The target is the nitrite reductase small subunit NirD from Arthrobacter.

Target sequence: MTELILQRPATTRALWVGVCSLDDLEECWGEAALVGHEQIALFRLPERRVYAVGNIDPRTGAAVMARGIVGSRGASPTIASPLHKEVYDLSTGECLSGGEGLRAYPVRCIEGIIEVDVAA

Starting minibinder sequence: QSKIEEAIEILEEYGVDIWKEMIEVFKEGGLDESEEDLINIAVQSARWSGDPELLRRVRAVARR

Co-folded model of the target and the binder:
């Protein structure tokens, strides 16, 4: 029996795309990037934590989430929209008030280079 | 004097009050207002002001 078959019954293939170096990001500040066809807001938080969410504000359609206000709720890092004060979980994209969320992209830092999985 | 109070005094010296609106966002959003969160608001406010000397001074307080 091969456990590998059981571990991947319905998988989506990752598509990791290099975006920038970690040093290109200021802590607690967002940067917008165009990654393939995706407008992505990248956020660096202390201790080399990096998050990627959709840059399009779902309520207004404006490409502004990279300018959002970084905060926290418990262990969860957050971003608040600069236009309407809705708050989103940075790791999941969930809108904390229950409205439409942001797309959350898997992100990793390999040898100082930030990569985003645009297939997720 | 706390780091937060010192950072706010510097912001007020430069006439920057953006941090007040950011705190209201946190309260309305149910976000934490820990010492770390409030210091981060001060740094973000200094950054949004566009004044590099203000940012440098506020970051120096935050890093102590």

All structures and outcomes here are computed predictions, not measurements.

## Design 1

Problem: Is the binder with Glu21 to Ile and Asp37 to Glu predicted to improve on its parent, the starting sequence?

Solution: No, it is a large step backward. In the parent, Glu21 has no steady target contact, while Asp37 on helix 3 hydrogen-bonds to target Ser72. The longer Glu may fit that bond poorly, but the variant cannot be placed reliably, so the cause is uncertain.

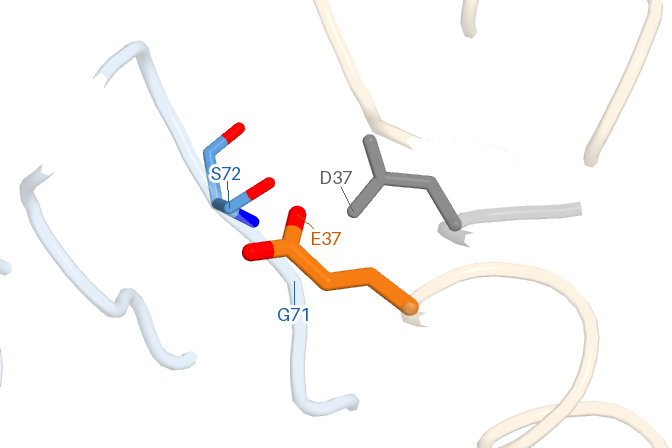
Asp37 to Glu, overlaid on the parent's pose near target Gly71 and Ser72, with the old side chain gray, the new one orange and target residues blue. The close-ups each come from a single predicted structure, whose polar contacts are dashed; a bond that most other predictions lack is treated as absent in the text.

## Design 2

Problem: Are Glu36 to Arg and Gln44 to Met expected to harm binding?

Solution: No, they are predicted to help greatly. On helix 3, Gln44 lies against target Ile69 and hydrogen-bonds to the backbone of target Val70. Met44 gives up that bond but spans target Trp29 and Ile69, a hydrophobic surface that plausibly suits its flexible, nonpolar chain. Arg36 reaches target Pro46, where Glu36 has no steady partner, and binder Ile41 and Val43 settle against target Ile69 and Trp29, respectively. Both edits enter the parent sequence, with their separate shares unknown.

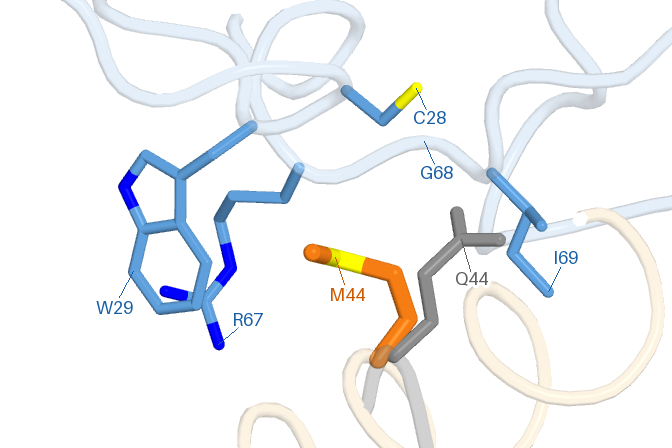
Gln44 to Met near target Trp29 and Ile69, with the old binder overlaid on the new pose.

## Design 3

Problem: Is predicted binding impaired by Met22 to Trp, Val25 to Arg and Asp37 to Asn?

Solution: Yes, severely, and no convincing complex emerges. The parent's Met22 rests on target Ile69, its Val25 on target Lys85, and its Asp37 bonds to target Ser72. Arg25 would replace a compact nonpolar contact with a positive charge beside a lysine, one possible source of trouble.

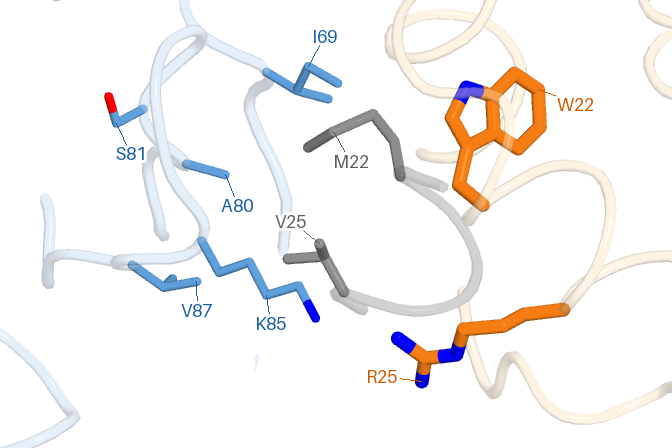
Met22 to Trp and Val25 to Arg, overlaid on the parent's pose near target Ile69 and Lys85.

## Design 4

Problem: Do Asp32 to Ser and Met44 to Ala weaken or strengthen the binder's modelled grip?

Solution: They weaken it greatly. In the binder's loop, Ser32 keeps the backbone pairing with target Ser72 but loses Asp's additional hydrogen bonds to target Ser72 and Gly74, and its contact with target Arg73. Ala44 still touches target Ile69 but no longer reaches Trp29. Either shortening could be costly.

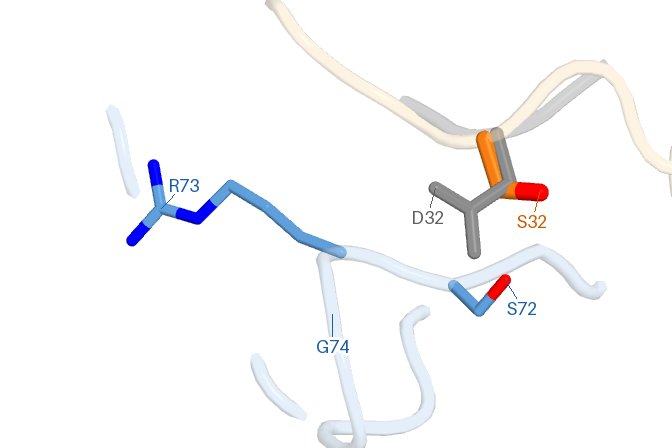
Asp32 to Ser beside target Ser72, Arg73 and Gly74.

## Design 5

Problem: Is the variant with Gly29 to His, Asp37 to Asn and Asp51 to Ser predicted to improve on the parent sequence?

Solution: Yes, it is an improvement. Binder Gly29 only grazes target Arg73, whereas His29 supplies a ring that lies against target Val87 and Leu96. Asn37 keeps the hydrogen bond to target Ser72, adds another to its backbone and contacts target Gly71, perhaps because an amide can donate as well as accept. Binder position 51 has no steady contact either way.

All three edits are carried forward. Asn37 also appears in Design 3, so that loss more likely involves its companions.

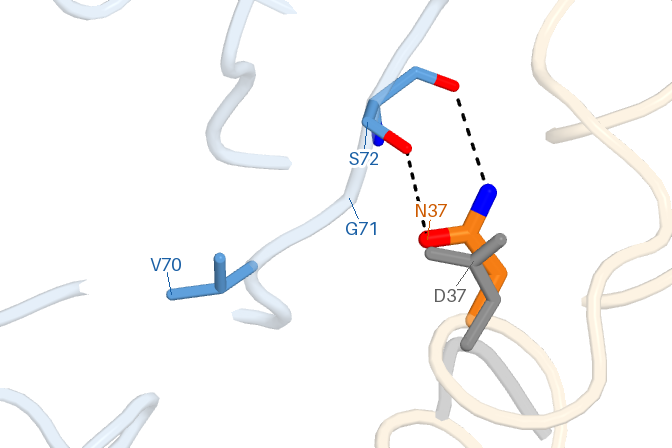
Asp37 to Asn beside target Val70, Gly71 and Ser72.

## Design 6

Problem: Are His29 to Val, Asp32 to Ser and Arg36 to Asn likely to harm predicted binding?

Solution: Yes, badly, leaving the binder's position unresolved. The parent's Arg36 only brushes the target, but its His29 covers target Val87 and Leu96, and its Asp32 holds target Ser72 through Gly74. Ser32 recurs from Design 4, which suggests, without proving, that the Asp side chain matters.

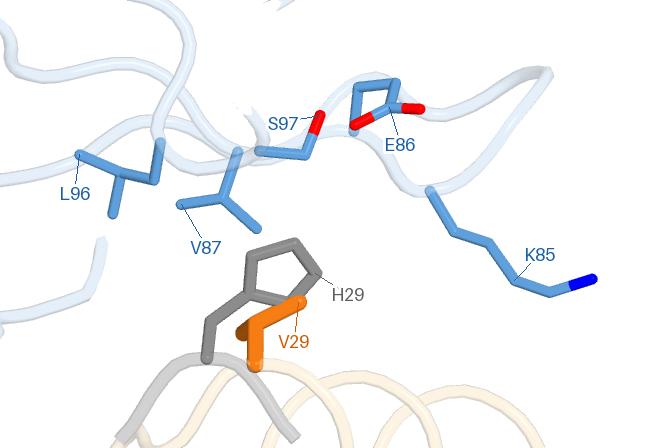
His29 to Val near target Val87 and Leu96.

## Design 7

Problem: Is modelled binding impaired by Arg47 to Met and Arg59 to Trp?

Solution: Yes, sharply, with no dependable structure to inspect. Both binder arginines lie against target Trp29, and Arg59 forms a salt bridge with target Glu26. Arg47 also touches the like-charged target Arg67, so removing its charge might seem helpful. Any such relief is apparently outweighed, perhaps by the lost bridge or disturbed packing.

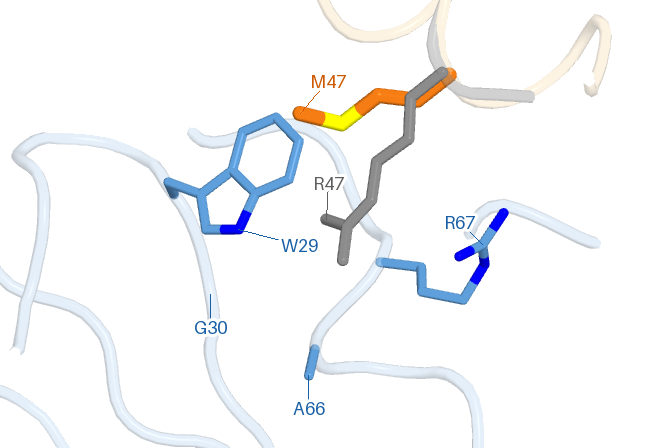
Arg47 to Met, overlaid on the parent's pose near target Trp29 and Arg67.

## Design 8

Problem: Do His29 to Glu, Asp32 to Thr and Arg59 to Glu loosen or tighten the predicted grip?

Solution: They loosen it greatly, and the binder finds no clear placement. The edits remove the ring on target Val87, the carboxylate beside target Ser72 and the positive partner of target Glu26. Glu59 would face a like charge, although repulsion is only one candidate explanation.

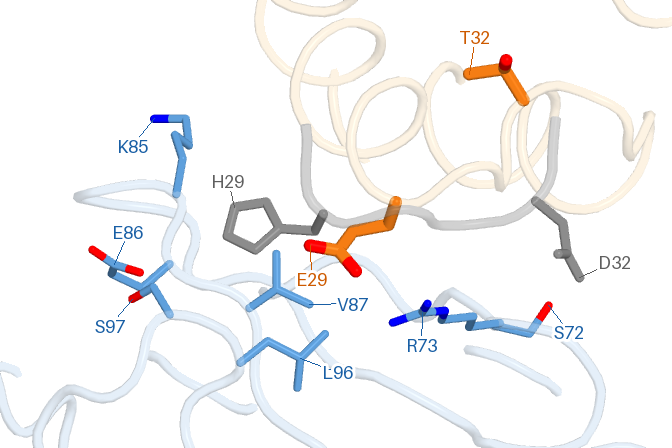
His29 to Glu and Asp32 to Thr, overlaid on the parent's pose near target Ser72, Arg73, Val87 and Leu96.

## Design 9

Problem: Are Phe26 to Tyr and Ile41 to Phe predicted to improve on the parent sequence?

Solution: No, they are a long step backward. Binder Phe26 and Ile41 both press on target Ile69, and Phe26 also meets target Gly71. A new hydroxyl or a bulkier residue 41 may fit this patch poorly, but the modelled complex is too uncertain to tell.

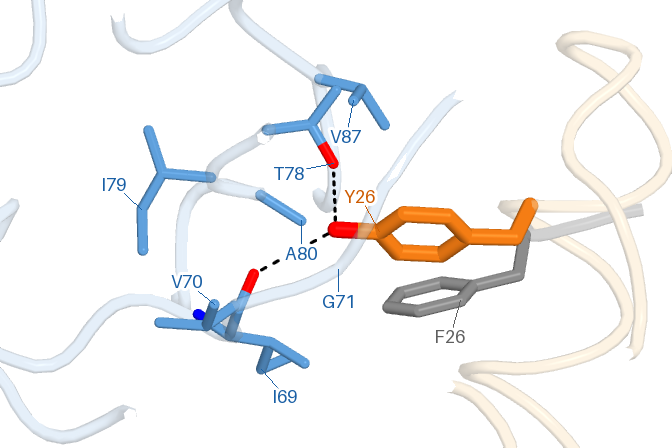
Phe26 to Tyr near target Ile69 and Gly71.

## Design 10

Problem: Are Glu9 to Ser, Glu33 to Leu, Ser45 to Thr and Pro52 to Glu expected to harm binding?

Solution: No, they are predicted to be beneficial. None of the old residues contacts the target steadily, and of the new ones only Thr45 skims target Ile69, so their contacts do not explain the gain.

Elsewhere, binder Leu31 regains contact with target Val87, binder Arg36 forms a salt bridge with target Glu27, and binder Arg47 bonds to the backbone of target Ala66. Binder Asn37 loses its bond to the backbone of target Ser72. All four edits join the parent sequence.

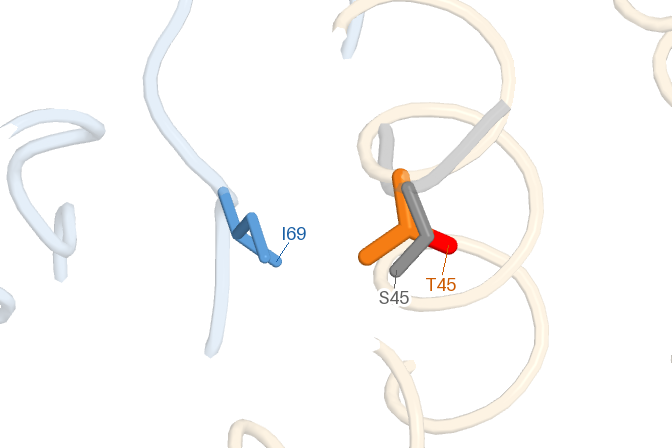
Ser45 to Thr beside target Ile69.

## Design 11

Problem: Is computed binding impaired by Glu21 to Tyr, Leu31 to Arg, Arg36 to Gly and Arg63 to Ser?

Solution: Yes, heavily, and no trustworthy arrangement appears. The parent's Glu21 scarcely meets target Lys85, but its Leu31 nestles against target Ser72 and Val87, and its Arg36 and Arg63 pair with target Glu27 and Glu26. Removing those salt bridges or charging a nonpolar contact could each contribute.

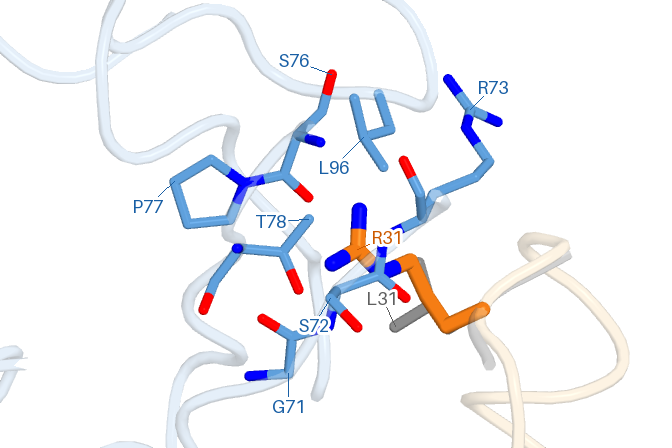
Leu31 to Arg, overlaid on the parent's pose near target Ser72, Arg73 and Thr78.

## Design 12

Problem: Do Leu31 to Phe, Val43 to Ala and Arg59 to Leu weaken or strengthen the expected hold on the target?

Solution: They weaken it greatly. Phe31 keeps Leu's partners and adds target Arg73, Thr78 and Leu96, yet neighboring binder Asp32 loses a hydrogen bond to target Ser72 and its contact with Arg73. Ala43 hardly reaches target Trp29. Leu59 stays on that ring but cannot form a salt bridge with target Glu26, and binder Arg36 loses its bridge too. Wider packing in one spot seems not to repay these losses.

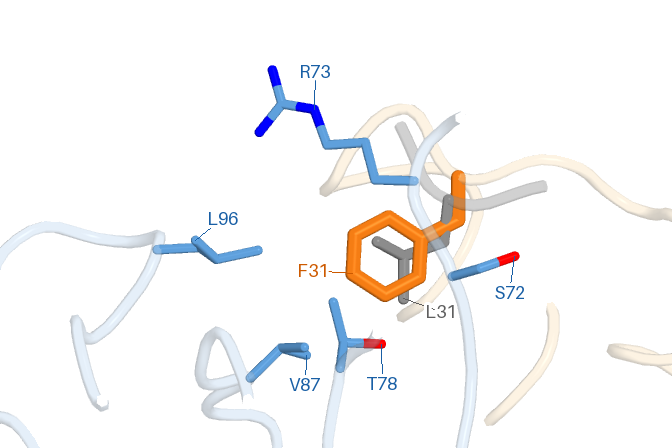
Leu31 to Phe among target Ser72, Arg73, Thr78, Val87 and Leu96.

## Design 13

Problem: Is the variant with Met22 to Trp, Phe26 to Trp, Arg59 to Lys and Arg63 to Tyr a predicted improvement?

Solution: No, it is roughly equal. Both tryptophans retain the old contacts, including target Ile69, and extend to target Ala80, with Trp22 also reaching target Pro82. Lys59 preserves the salt bridge to target Glu26 and the contact with target Trp29, while Tyr63 trades a salt bridge for a hydrogen bond to the same glutamate. Each replacement does a similar job, which may explain the tolerance. The parent sequence stays, and Arg25 becomes the likelier culprit in Design 3.

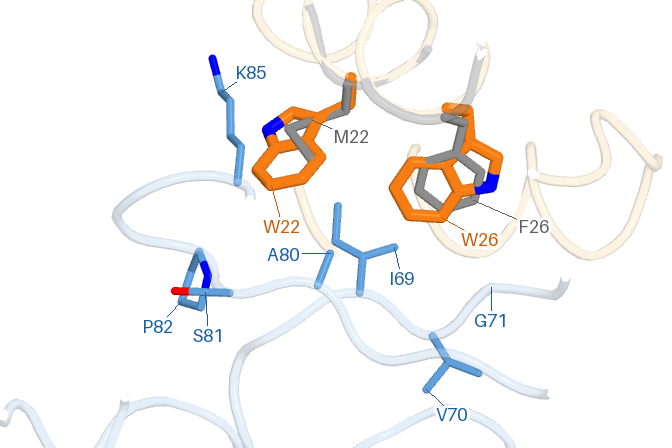
Met22 to Trp and Phe26 to Trp near target Ile69, Gly71, Ala80, Pro82 and Lys85.

## Design 14

Problem: Are Met44 to Gln, Arg47 to Lys, Arg59 to Glu and Arg63 to Phe likely to harm modelled binding?

Solution: Yes, they are likely harmful. Gln44 gains a hydrogen bond to the backbone of target Arg67 but leaves target Trp29. Lys47 only grazes that ring and lacks Arg's bond to target Ala66. Glu59 puts a negative charge near target Glu26, and Phe63 loses hold of that residue. Binder Leu55 also slips off target Trp29, so thinner packing and poorer charge pairing probably share the blame.

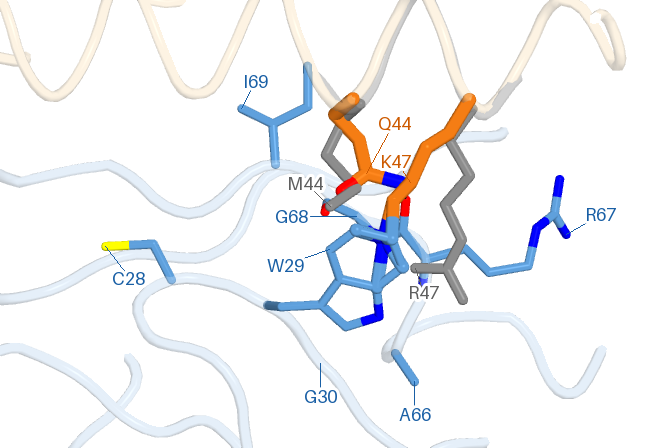
Met44 to Gln and Arg47 to Lys near target Trp29, Ala66, Arg67 and Ile69.

## Design 15

Problem: Is predicted binding impaired by Phe26 to Gln, Asn40 to Lys and Arg47 to Ala?

Solution: Yes, severely. Gln26 removes the aromatic ring from target Ile69, and Ala47 lacks Arg's reach toward target Trp29. The parent's Asn40 touches target Cys28 and hydrogen-bonds to the backbone of target Val70, a fit that Lys may be too long to copy. Without a reliable complex, these remain inferences.

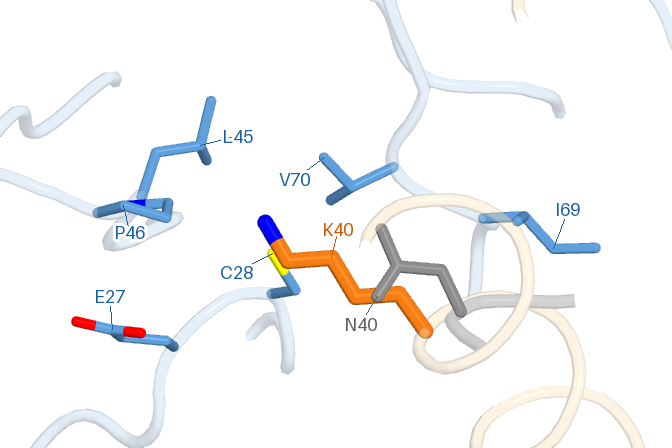
Asn40 to Lys, overlaid on the parent's pose near target Cys28 and Val70.

## Design 16

Problem: Do Val25 to Asp, His29 to Asp, Asp32 to Leu and Asn40 to Met weaken or strengthen the computed grip?

Solution: They weaken it greatly, and the binding arrangement is unclear. Charges replace the side chains resting on target Lys85 and Val87, while nonpolar groups replace those bonding to target Ser72, Gly74 and Val70. Both kinds of swap plausibly mismatch the surface.

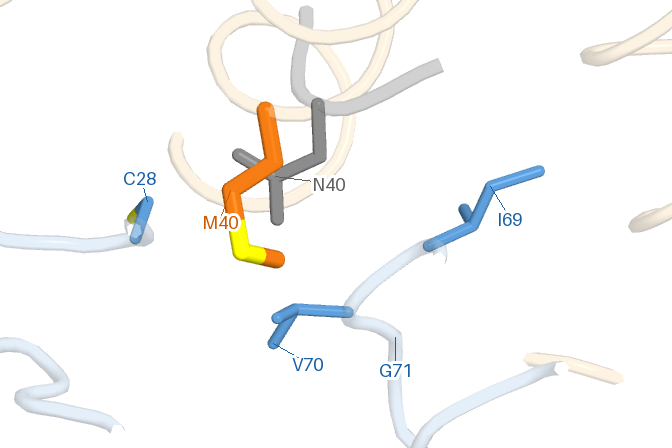
Asn40 to Met near target Cys28, Ile69 and Val70.

## Design 17

Problem: Are Asp32 to Tyr, Ile41 to Asn, Leu55 to Lys and Arg59 to Ala predicted to improve on the parent sequence?

Solution: No, they are a major step backward, with no credible placement. Tyr32 removes the loop's carboxylate, Asn41 and Lys55 bring polar groups to contacts with target Ile69 and Trp29, and Ala59 cannot pair with target Glu26. Any of these could contribute.

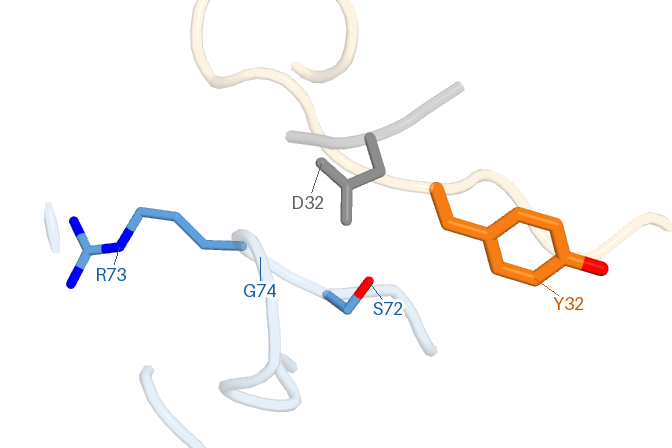
Asp32 to Tyr beside target Ser72, Arg73 and Gly74.

## What the predictions favor

The best overall is Design 10, predicted to be far better than the start. It carries its own edits and those of Designs 2 and 5.

Final sequence: QSKIEEAISILEEYGVDIWKEMIEVFKEHGLDLSERNLINIAVMTARWSGSEELLRRVRAVARR

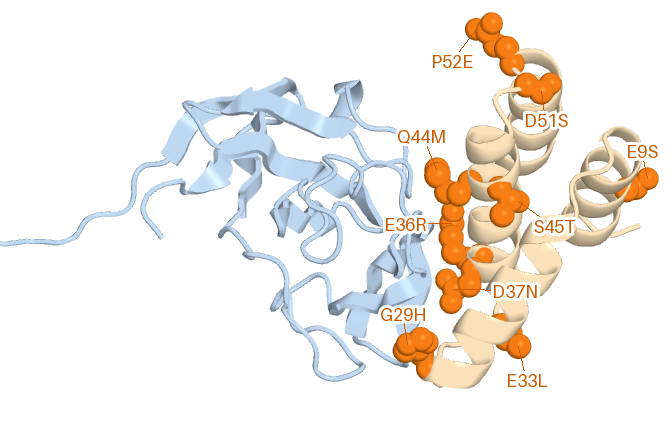
The final complex, with the target pale blue, the binder pale orange and side chains that differ from the start as orange spheres.

The predictions favor hydrophobic cover over target Ile69, from binder Met22, Phe26, Ile41 and Trp48, and over target Trp29, from binder Val43 and Leu55, with Met44 spanning both. Binder Val25, His29 and Leu31 extend the packing across target Lys85 and Val87. Tryptophan appears tolerable at binder positions 22 and 26.

Along target Val70 to Gly74, they favor short hydrogen-bonding side chains: binder Asp32, Asn37 and Asn40. Opposite target Glu26 and Glu27, they favor Arg at binder position 36, Arg or Lys at 59, and Arg or a donor such as Tyr at 63. Binder Arg47 seems worth keeping for its contacts with target Trp29 and Ala66, despite the nearby positive charge.

Because every design combines edits, these preferences are inferred. The predictions argue against replacing binder Asp32 or Asn40, charging the nonpolar contacts, trimming the side chains around target Trp29, or placing an acid opposite target Glu26.